The target is a putative acetyltransferase from Gammaproteobacteria, or possibly one domain of it.

Target sequence: MINLEVGTQIHYPILLKVWESSVRATHDFLQEQDIQALRPLLHTYFPDLNITFARLCCDSSIVGFTGVSENRIEMLFVDAAQRGKGVGKRLLRHAIDVQRADELDVNEQNPQAITFYKKHGFETVGRSEVDGQGRPYPLLHMKLRETSQVITYE

Starting minibinder, 94 residues: MTLLEEMRRRIAAAEGGASLTEEEVASYRARLQAEGARAKAKEVKEEVLQSFLFLYDQMVQLRRRGTISAAEYKALHKQFFRNLMLFLSDEENR

The two are predicted to dock like this:
Amino acid sequence: MINLEVGTQIHYPILLKVWESSVRATHDFLQEQDIQALRPLLHTYFPDLNITFARLCCDSSIVGFTGVSENRIEMLFVDAAQRGKGVGKRLLRHAIDVQRADELDVNEQNPQAITFYKKHGFETVGRSEVDGQGRPYPLLHMKLRETSQVITYE
Amino acid sequence: MTLLEEMRRRIAAAEGGASLTEEEVASYRARLQAEGARAKAKEVKEEVLQSFLFLYDQMVQLRRRGTISAAEYKALHKQFFRNLMLFLSDEENR
């Protein structure tokens, strides 16, 4: 059982640990000194995001989180030890259904993430090749598919 | 033991007088090519990461020197992190 909670400043240290676990497991080029250099940078970013984190009921551990800015999903990270247990799906569904996020970007060279988002109703609506440094870093712009009827919450 | 070390071992054993089947040779060649492509991709990612860290320092220095406004810094900061987070996306978060 997974509970979702709003993340605030008091949670930032534990969210950084979740992020470290995730990127250490999935990005083999990262050395420990790189992670240490990135940590304070990430801490300056968290205040710009509406953060939701996932807590396991069994031991109260925090195992994943999203960061949403306006209608965009900017971050989604899951602790490496908790992968394949539906944490990412639960966080994504909350971002879509509760936070009304309907846009994201994904690296074109990440086919598993593309498949994951397509499975949850996103479709590719654009592509760009430029990062902030002008390097070829292909991005797919994805947007949630509209239904024929939209229920508006007031 | 890495895949490359395993392959080197098996090739050395085959050179000791045993022949490899065409399927075994093709399999080892494909695995070596994939490992080489992976090592090259890792090197590129290391360079991109260092560029992100350098860019962050440049943004901070431009702001400290007053070369850019607080509003310009905020916009650069937002774009920087969008790009950084996409670079560091967790491929198993599905």
């Amino acid at each position: 059982m997974i509970n979702l909670e709003v993340g605030t400043q008091i949670h930032y240290p534990i969210l950084l640990k979740v992020w470290e676990s995730s990127v250490r497991a999935t990005h083999d080029f990262l050395q420990e000194q790189d992670i240490q250099a990135l940590r304070p940078l990430l801490h300056t970013y968290f205040p710009d995001l509406n953060i939701t984190f996932a807590r396991l009921c069994c031991d109260s551990s925090i195992v994943g989180f999203t960061g949403v800015s306006e209608n965009r999903i900017e971050m989604l990270f899951v602790d490496a030890a908790q992968r394949g247990k539906g944490v990412g799906k639960r966080l994504l569904r909350h971002a879509i259904d509760v936070q009304r996020a309907d846009e994201l970007d994904v690296n074109e060279q990440n086919p598993q993430a593309i498949t994951f988002y397509k499975k949850h109703g996103f479709e590719t609506v654009g592509r760009s090749e430029v990062d902030g440094q002008g390097r070829p870093y292909p991005l797919l712009h994805m947007k949630l598919r509209e239904t024929s009827q939209v229920i508006t919450y007031e | 033991m890495t895949l490359l070390e395993e392959m080197r071992r098996r090739i050395a054993a085959a050179e000791g007088g045993a022949s490899l089947t065409e399927e075994e040779v093709a399999s080892y060649r494909a695995r070596l090519q994939a490992e080489g492509a992976r090592a090259k991709a890792k090197e590129v990612k290391e360079e991109v990461l260092q560029s992100f860290l350098f860019l962050y320092d440049q943004m901070v220095q431009l702001r400290r020197r007053g070369t850019i406004s607080a509003a310009e810094y905020k916009a650069l900061h937002k774009q920087f992190f969008r790009n950084l987070m996409l670079f560091l996306s967790d491929e198993e978060n599905r």

The site included the target's loop at H27 and F29, a hydrophobic helical surface at L38, L41 and Y45, and strands bearing E74 and L139. The binder met it with helices 3 and 4 and its tail. All structures and binding outcomes here were computed, not measured.

## Trial 1: S27D/Q33R/L53F

S27D/Q33R/L53F ranked better than the start and was carried forward. In helix 3, phenylalanine kept the leucine's contacts with target A37 and L38 and also reached L41. Neither helix 2 position touched the target steadily, so fuller hydrophobic packing was the likeliest benefit, although L53F was not tested alone.

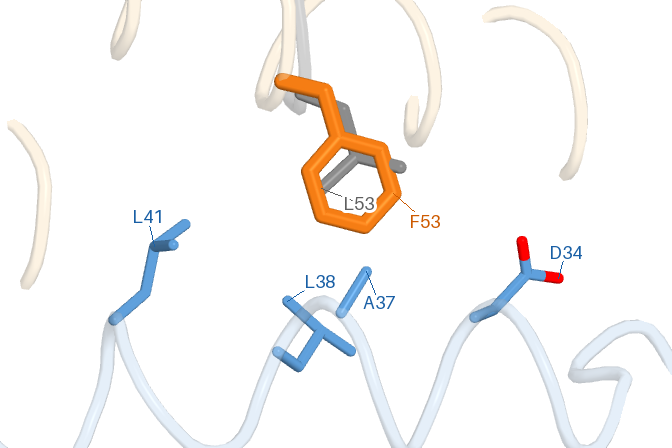
L53F beside target A37, L38 and L41, with the old side chain gray, the new one orange and target residues blue. Only one of the repeated predictions is pictured each time, with dashes for its possible hydrogen bonds; the description keeps to bonds found in a majority of the models.

## Trial 2: R82L/E91D

R82L/E91D was predicted to diminish binding sharply. Leucine in helix 4 removed a like-charge encounter with target R72 but sacrificed the salt bridge to E74, leaving a nonpolar group against a carboxylate. In the tail, residue 91 moved from target N110 to A113, and binder D90 lost its hydrogen bonds.

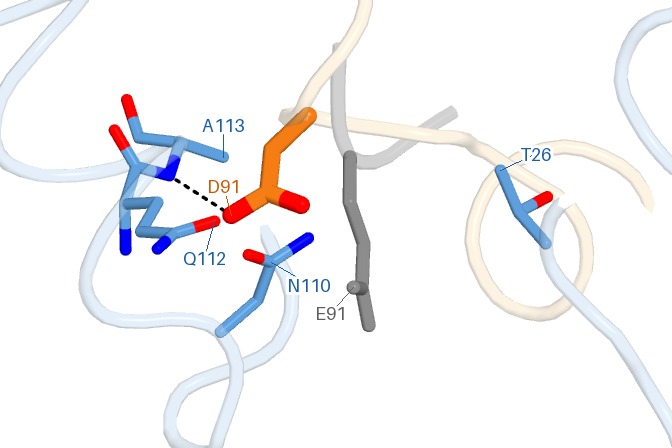
E91D near target N110 and A113.

## Trial 3: V44F/L84A

V44F/L84A ranked far worse. Binder V44 had only grazed target Y137, and phenylalanine found no steady partner. Alanine in helix 4 lost the leucine's contact with target L38, suggesting a costly gap in the hydrophobic interface.

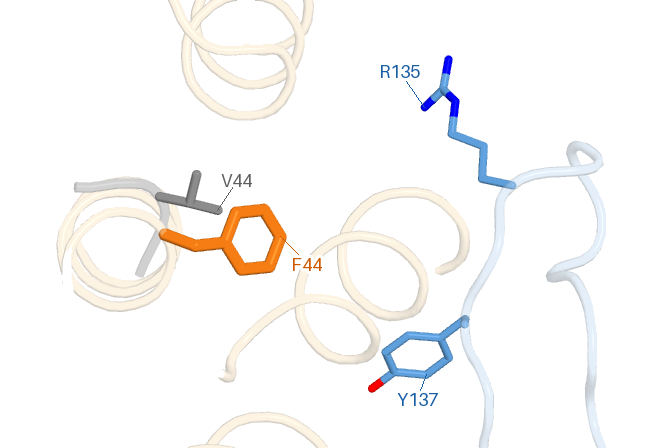
V44F near target R135 and Y137.

## Trial 4: F80M/E92A

F80M/E92A was expected to hurt considerably. Flexible methionine failed to replace the ring's packing against target L41, and binder F53 lost that partner too. Alanine at 92 gave up contact with target R83. Either swap could have been responsible.

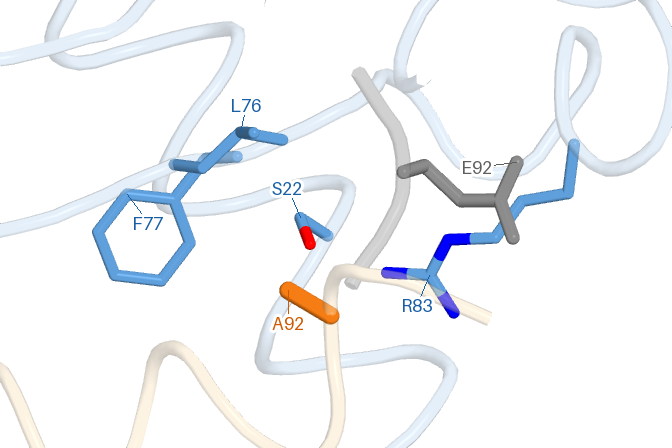
E92A near target L76 and R83, with the old binder laid onto the new pose.

## Trial 5: L88I/E91L

L88I/E91L ranked worse. Isoleucine at the end of helix 4 kept the backbone hydrogen bond to target H27 but packed against W19 instead of L30. Leucine at 91 only brushed target N110, a polar neighbor perhaps better suited to glutamate.

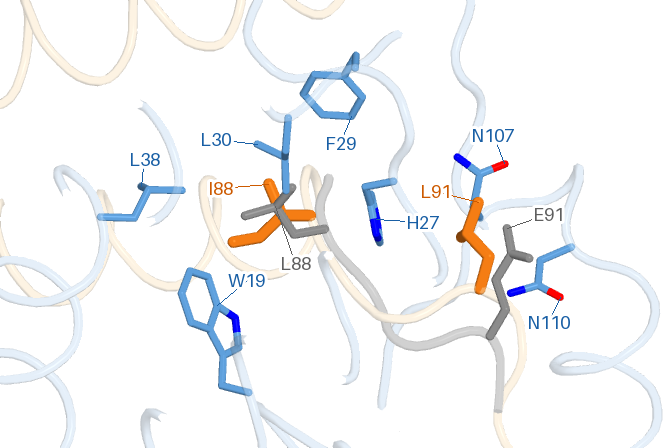
L88I/E91L among target W19, H27, L30 and N110.

## Trial 6: F87M/E91D/E92A

For F87M/E91D/E92A, the prediction was much diminished binding. Methionine in helix 4 lay against target Y137, abandoning the aromatic pairing with F29, and residue 92 again lost target R83. The whole pose shifted, making individual effects hard to separate.

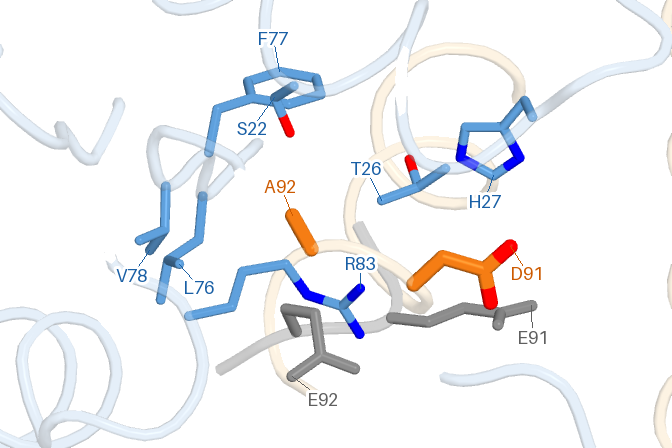
E92A and E91D near target L76, V78 and R83.

## Trial 7: A18E/H77A

A18E/H77A left the ranking about unchanged and was not kept. Binder position 18 made no steady contact in either form. Alanine in helix 4 removed the histidine's hydrogen bond and packing with target T44, which therefore appeared dispensable.

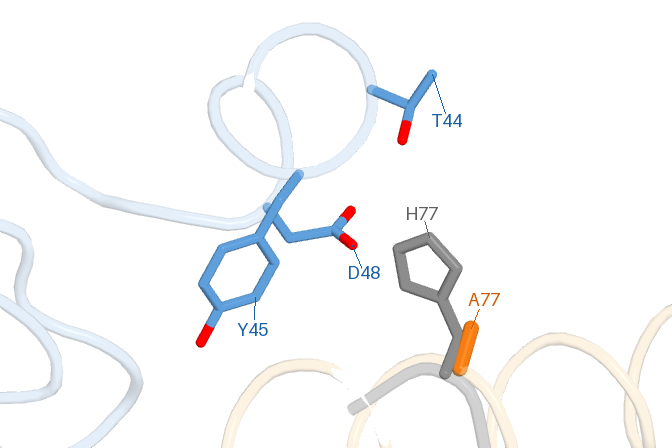
H77A beside target T44, Y45 and D48.

## Trial 8: E46L/L86Y/E92L

E46L/L86Y/E92L ranked far worse. Tyrosine in helix 4 traded contact with target D105 for broader packing and hydrogen bonds to N107 and the P138 backbone. Meanwhile, the new leucines at 46 and 92 loosened contact with target F29 and R83, respectively. Added hydrogen bonds did not ensure a better design.

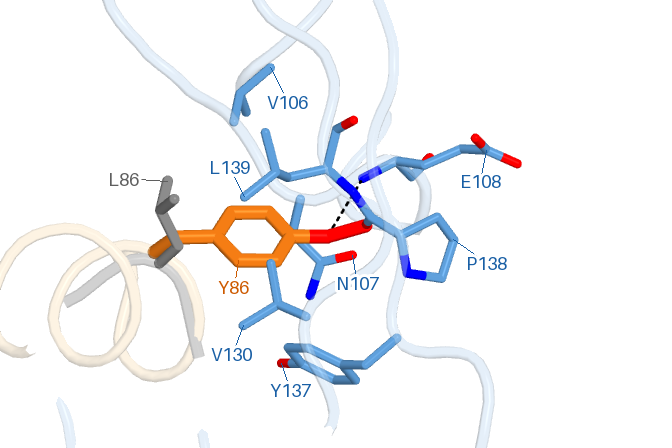
L86Y among target N107, Y137, P138 and L139.

## Trial 9: K45I/F81V/N93Y

K45I/F81V/N93Y ranked far worse, and no reliable pose emerged. Previously, binder K45 had touched target F29, N93 had touched L76 and F116, and F81 had spanned L41, L42 and Y45. Shrinking that central ring to valine was a plausible but unproven cause.

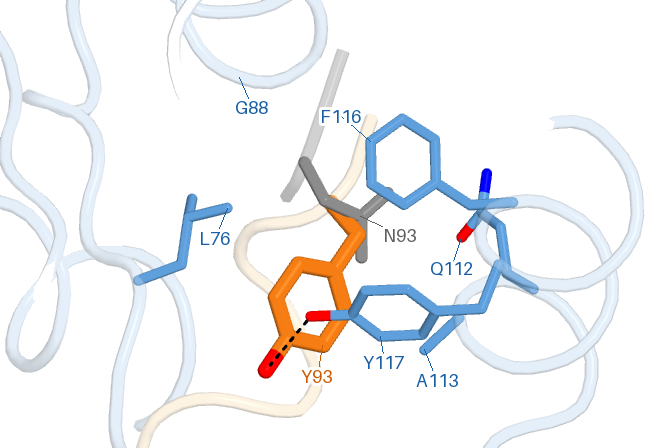
N93Y with target L76 and F116.

## Trial 10: R82Q/N93F

R82Q/N93F made little predicted difference and was set aside. Glutamine replaced the salt bridge to target E74 with a hydrogen bond, something leucine could not do. Phenylalanine at 93 added target A113 to its contacts without evident benefit.

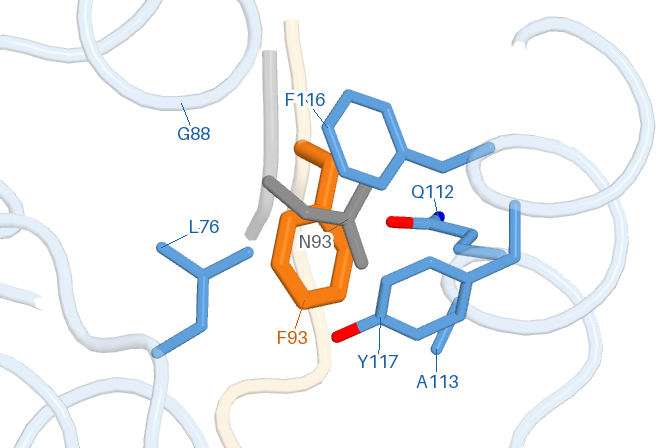
N93F against target L76, A113 and F116.

## Trial 11: R29S/V44Y

R29S/V44Y was predicted to boost binding greatly and became the best design so far. Neither new side chain touched the target steadily, so direct contacts did not explain the gain. Elsewhere, binder R33 reached target L139 and binder K42 formed a salt bridge with target D28. The swaps may have altered how the helices sat.

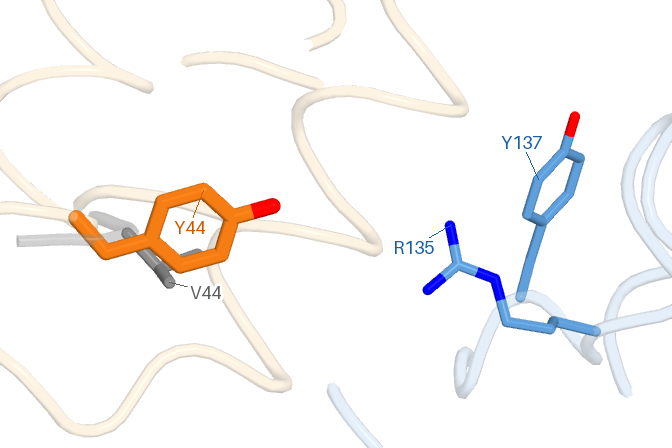
V44Y near target R135 and Y137.

## Trial 12: Y56M/F87Y

Y56M/F87Y was expected to hurt binding. Methionine in helix 3 still touched target L41, while tyrosine stayed against F29 and gained a backbone hydrogen bond to H27. However, binder L88 and S89 lost theirs to H27, suggesting a disturbed fit along that loop.

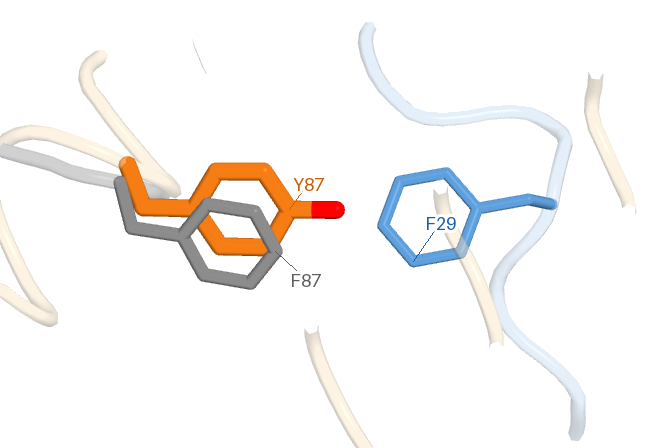
F87Y against target F29.

## Trial 13: R38M/K42H/L86Y

R38M/K42H/L86Y ranked worse. Methionine in helix 2 replaced a like-charge approach to target R135 with packing, but histidine in helix 3 lost the salt bridge to D28. Tyrosine at 86 gave up target D105 and the backbone hydrogen bond to N107. These losses may have outweighed the electrostatic relief.

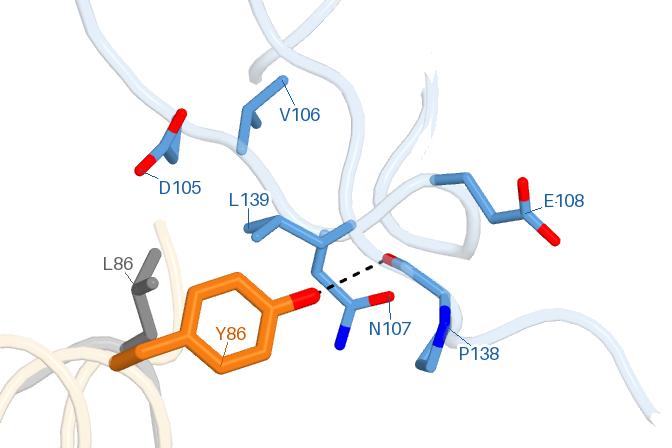
L86Y near target D105, N107 and L139.

## Trial 14: D27S/R38F

With D27S/R38F, the ranking held roughly level, and neither swap was kept. Binder position 27 remained without a steady partner. Phenylalanine packed against target Q109 and Y137, ending the like-charge approach to R135, so that repulsion apparently cost little.

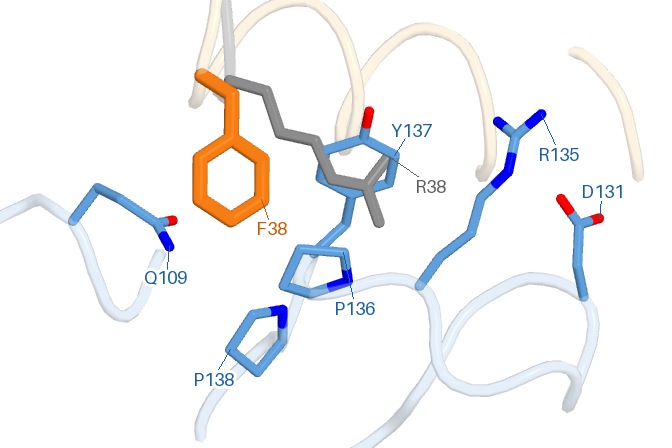
R38F near target Q109, R135 and Y137.

## Trial 15: E35K/R82Q/E91D

E35K/R82Q/E91D was predicted to diminish binding markedly. Charge reversal in helix 2 broke the salt bridge to target R135, and binder K42 also lost D28. Glutamine again hydrogen-bonded to target E74, while aspartate paired with R83. Since R82Q had been tolerated earlier, E35K was a reasonable suspect.

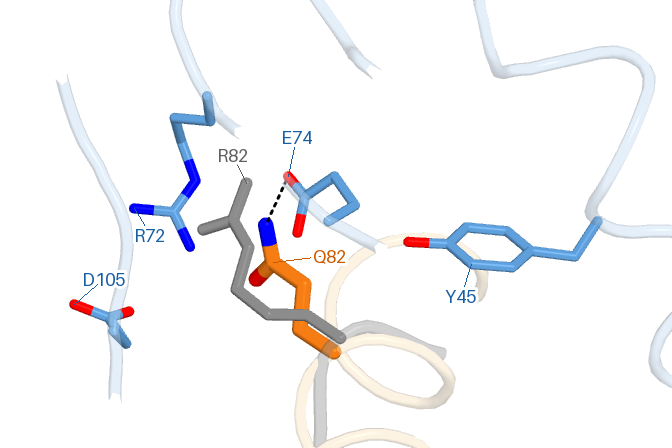
R82Q near target R72 and E74.

## Trial 16: L84Q/L88S/R94H

L84Q/L88S/R94H ranked far worse and yielded no dependable pose. Both leucines had packed against target L38, with L88 also reaching L30, and binder R94 had rested on L76 and F116. Polar replacements for the leucines probably undermined the hydrophobic face of helix 4.

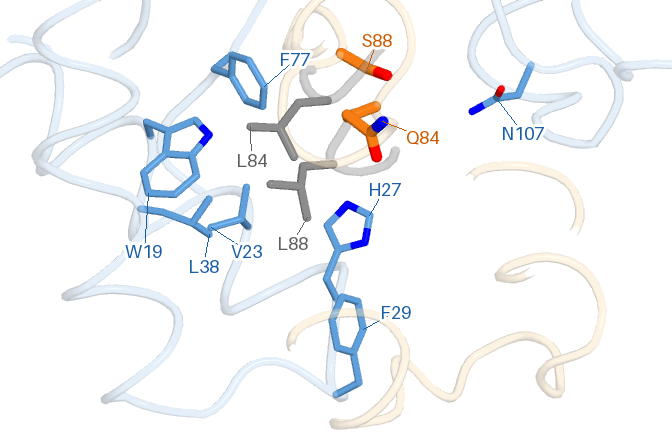
L88S/L84Q near target H27, F29 and L38, with the variant laid onto the earlier design's pose.

## Trial 17: R33I/E46K/E91D

R33I/E46K/E91D ranked about level with the best design so far, which stayed in place. Isoleucine retained target L139, and aspartate hydrogen-bonded to N110. Lysine in helix 3 turned repulsion from target D34 into a salt bridge, but binder Q50 lost its hydrogen bond to D34, possibly offsetting the gain.

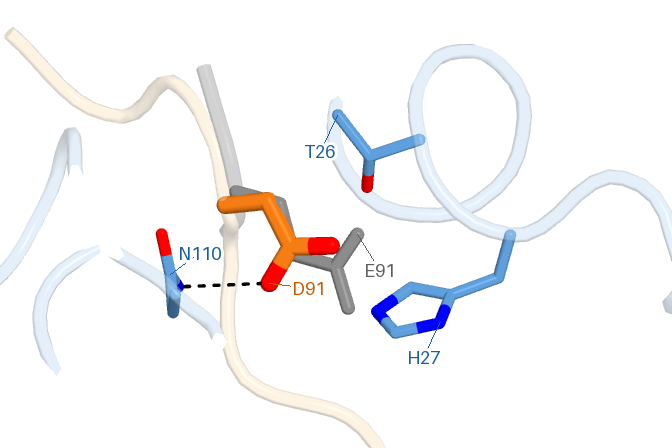
E91D near target T26, H27 and N110.

## Trial 18: E91D/E92L

E91D/E92L was expected neither to help nor to hurt appreciably, and was not adopted. Both tail positions were left with glancing contacts, surrendering packing against target T26, H27, R83 and N110. This tolerance suggested that their partner swaps mattered more in earlier trials, although the background design had changed for some comparisons.

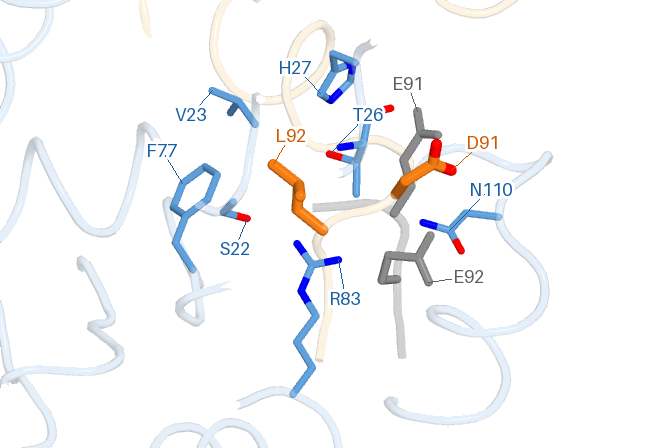
E92L/E91D near target T26, R83 and N110, with the old binder laid onto the new pose.

## What the target favors

The overall best design came from trial 11 and carried S27D/R29S/Q33R/V44Y/L53F. It ranked far better than the start, with a confidently predicted interface.

Final sequence: MTLLEEMRRRIAAAEGGASLTEEEVADYSARLRAEGARAKAKEYKEEVLQSFFFLYDQMVQLRRRGTISAAEYKALHKQFFRNLMLFLSDEENR

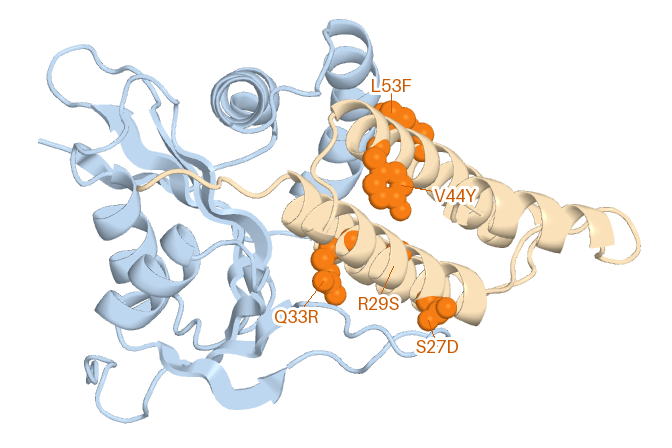
The final complex, with the target pale blue, the binder pale orange and side chains that differ from the start as orange spheres.

The predictions favor a large hydrophobic face against target L38, L41, L42 and Y45, supplied by binder F53, Y56, F81, L84, M85 and L88. They also favor phenylalanine at binder 87 against target F29, leucine at 86 against L139, and backbone hydrogen bonds from 88 and 89 to H27. Around this core, they favor an acid at binder 35 for target R135, lysine at 42 for D28, and a hydrogen-bond donor at 82 for E74. S29 and Y44 are worth keeping together, although their benefit remained unexplained.

Because swaps were always combined, these preferences are inferences. Binder positions 38, 77 and 91 to 93 tolerated some changes. The predictions argue against smaller or polar residues in the hydrophobic core, methionine at 80, tyrosine at 86, and swaps that leave the target's charged groups without a polar partner.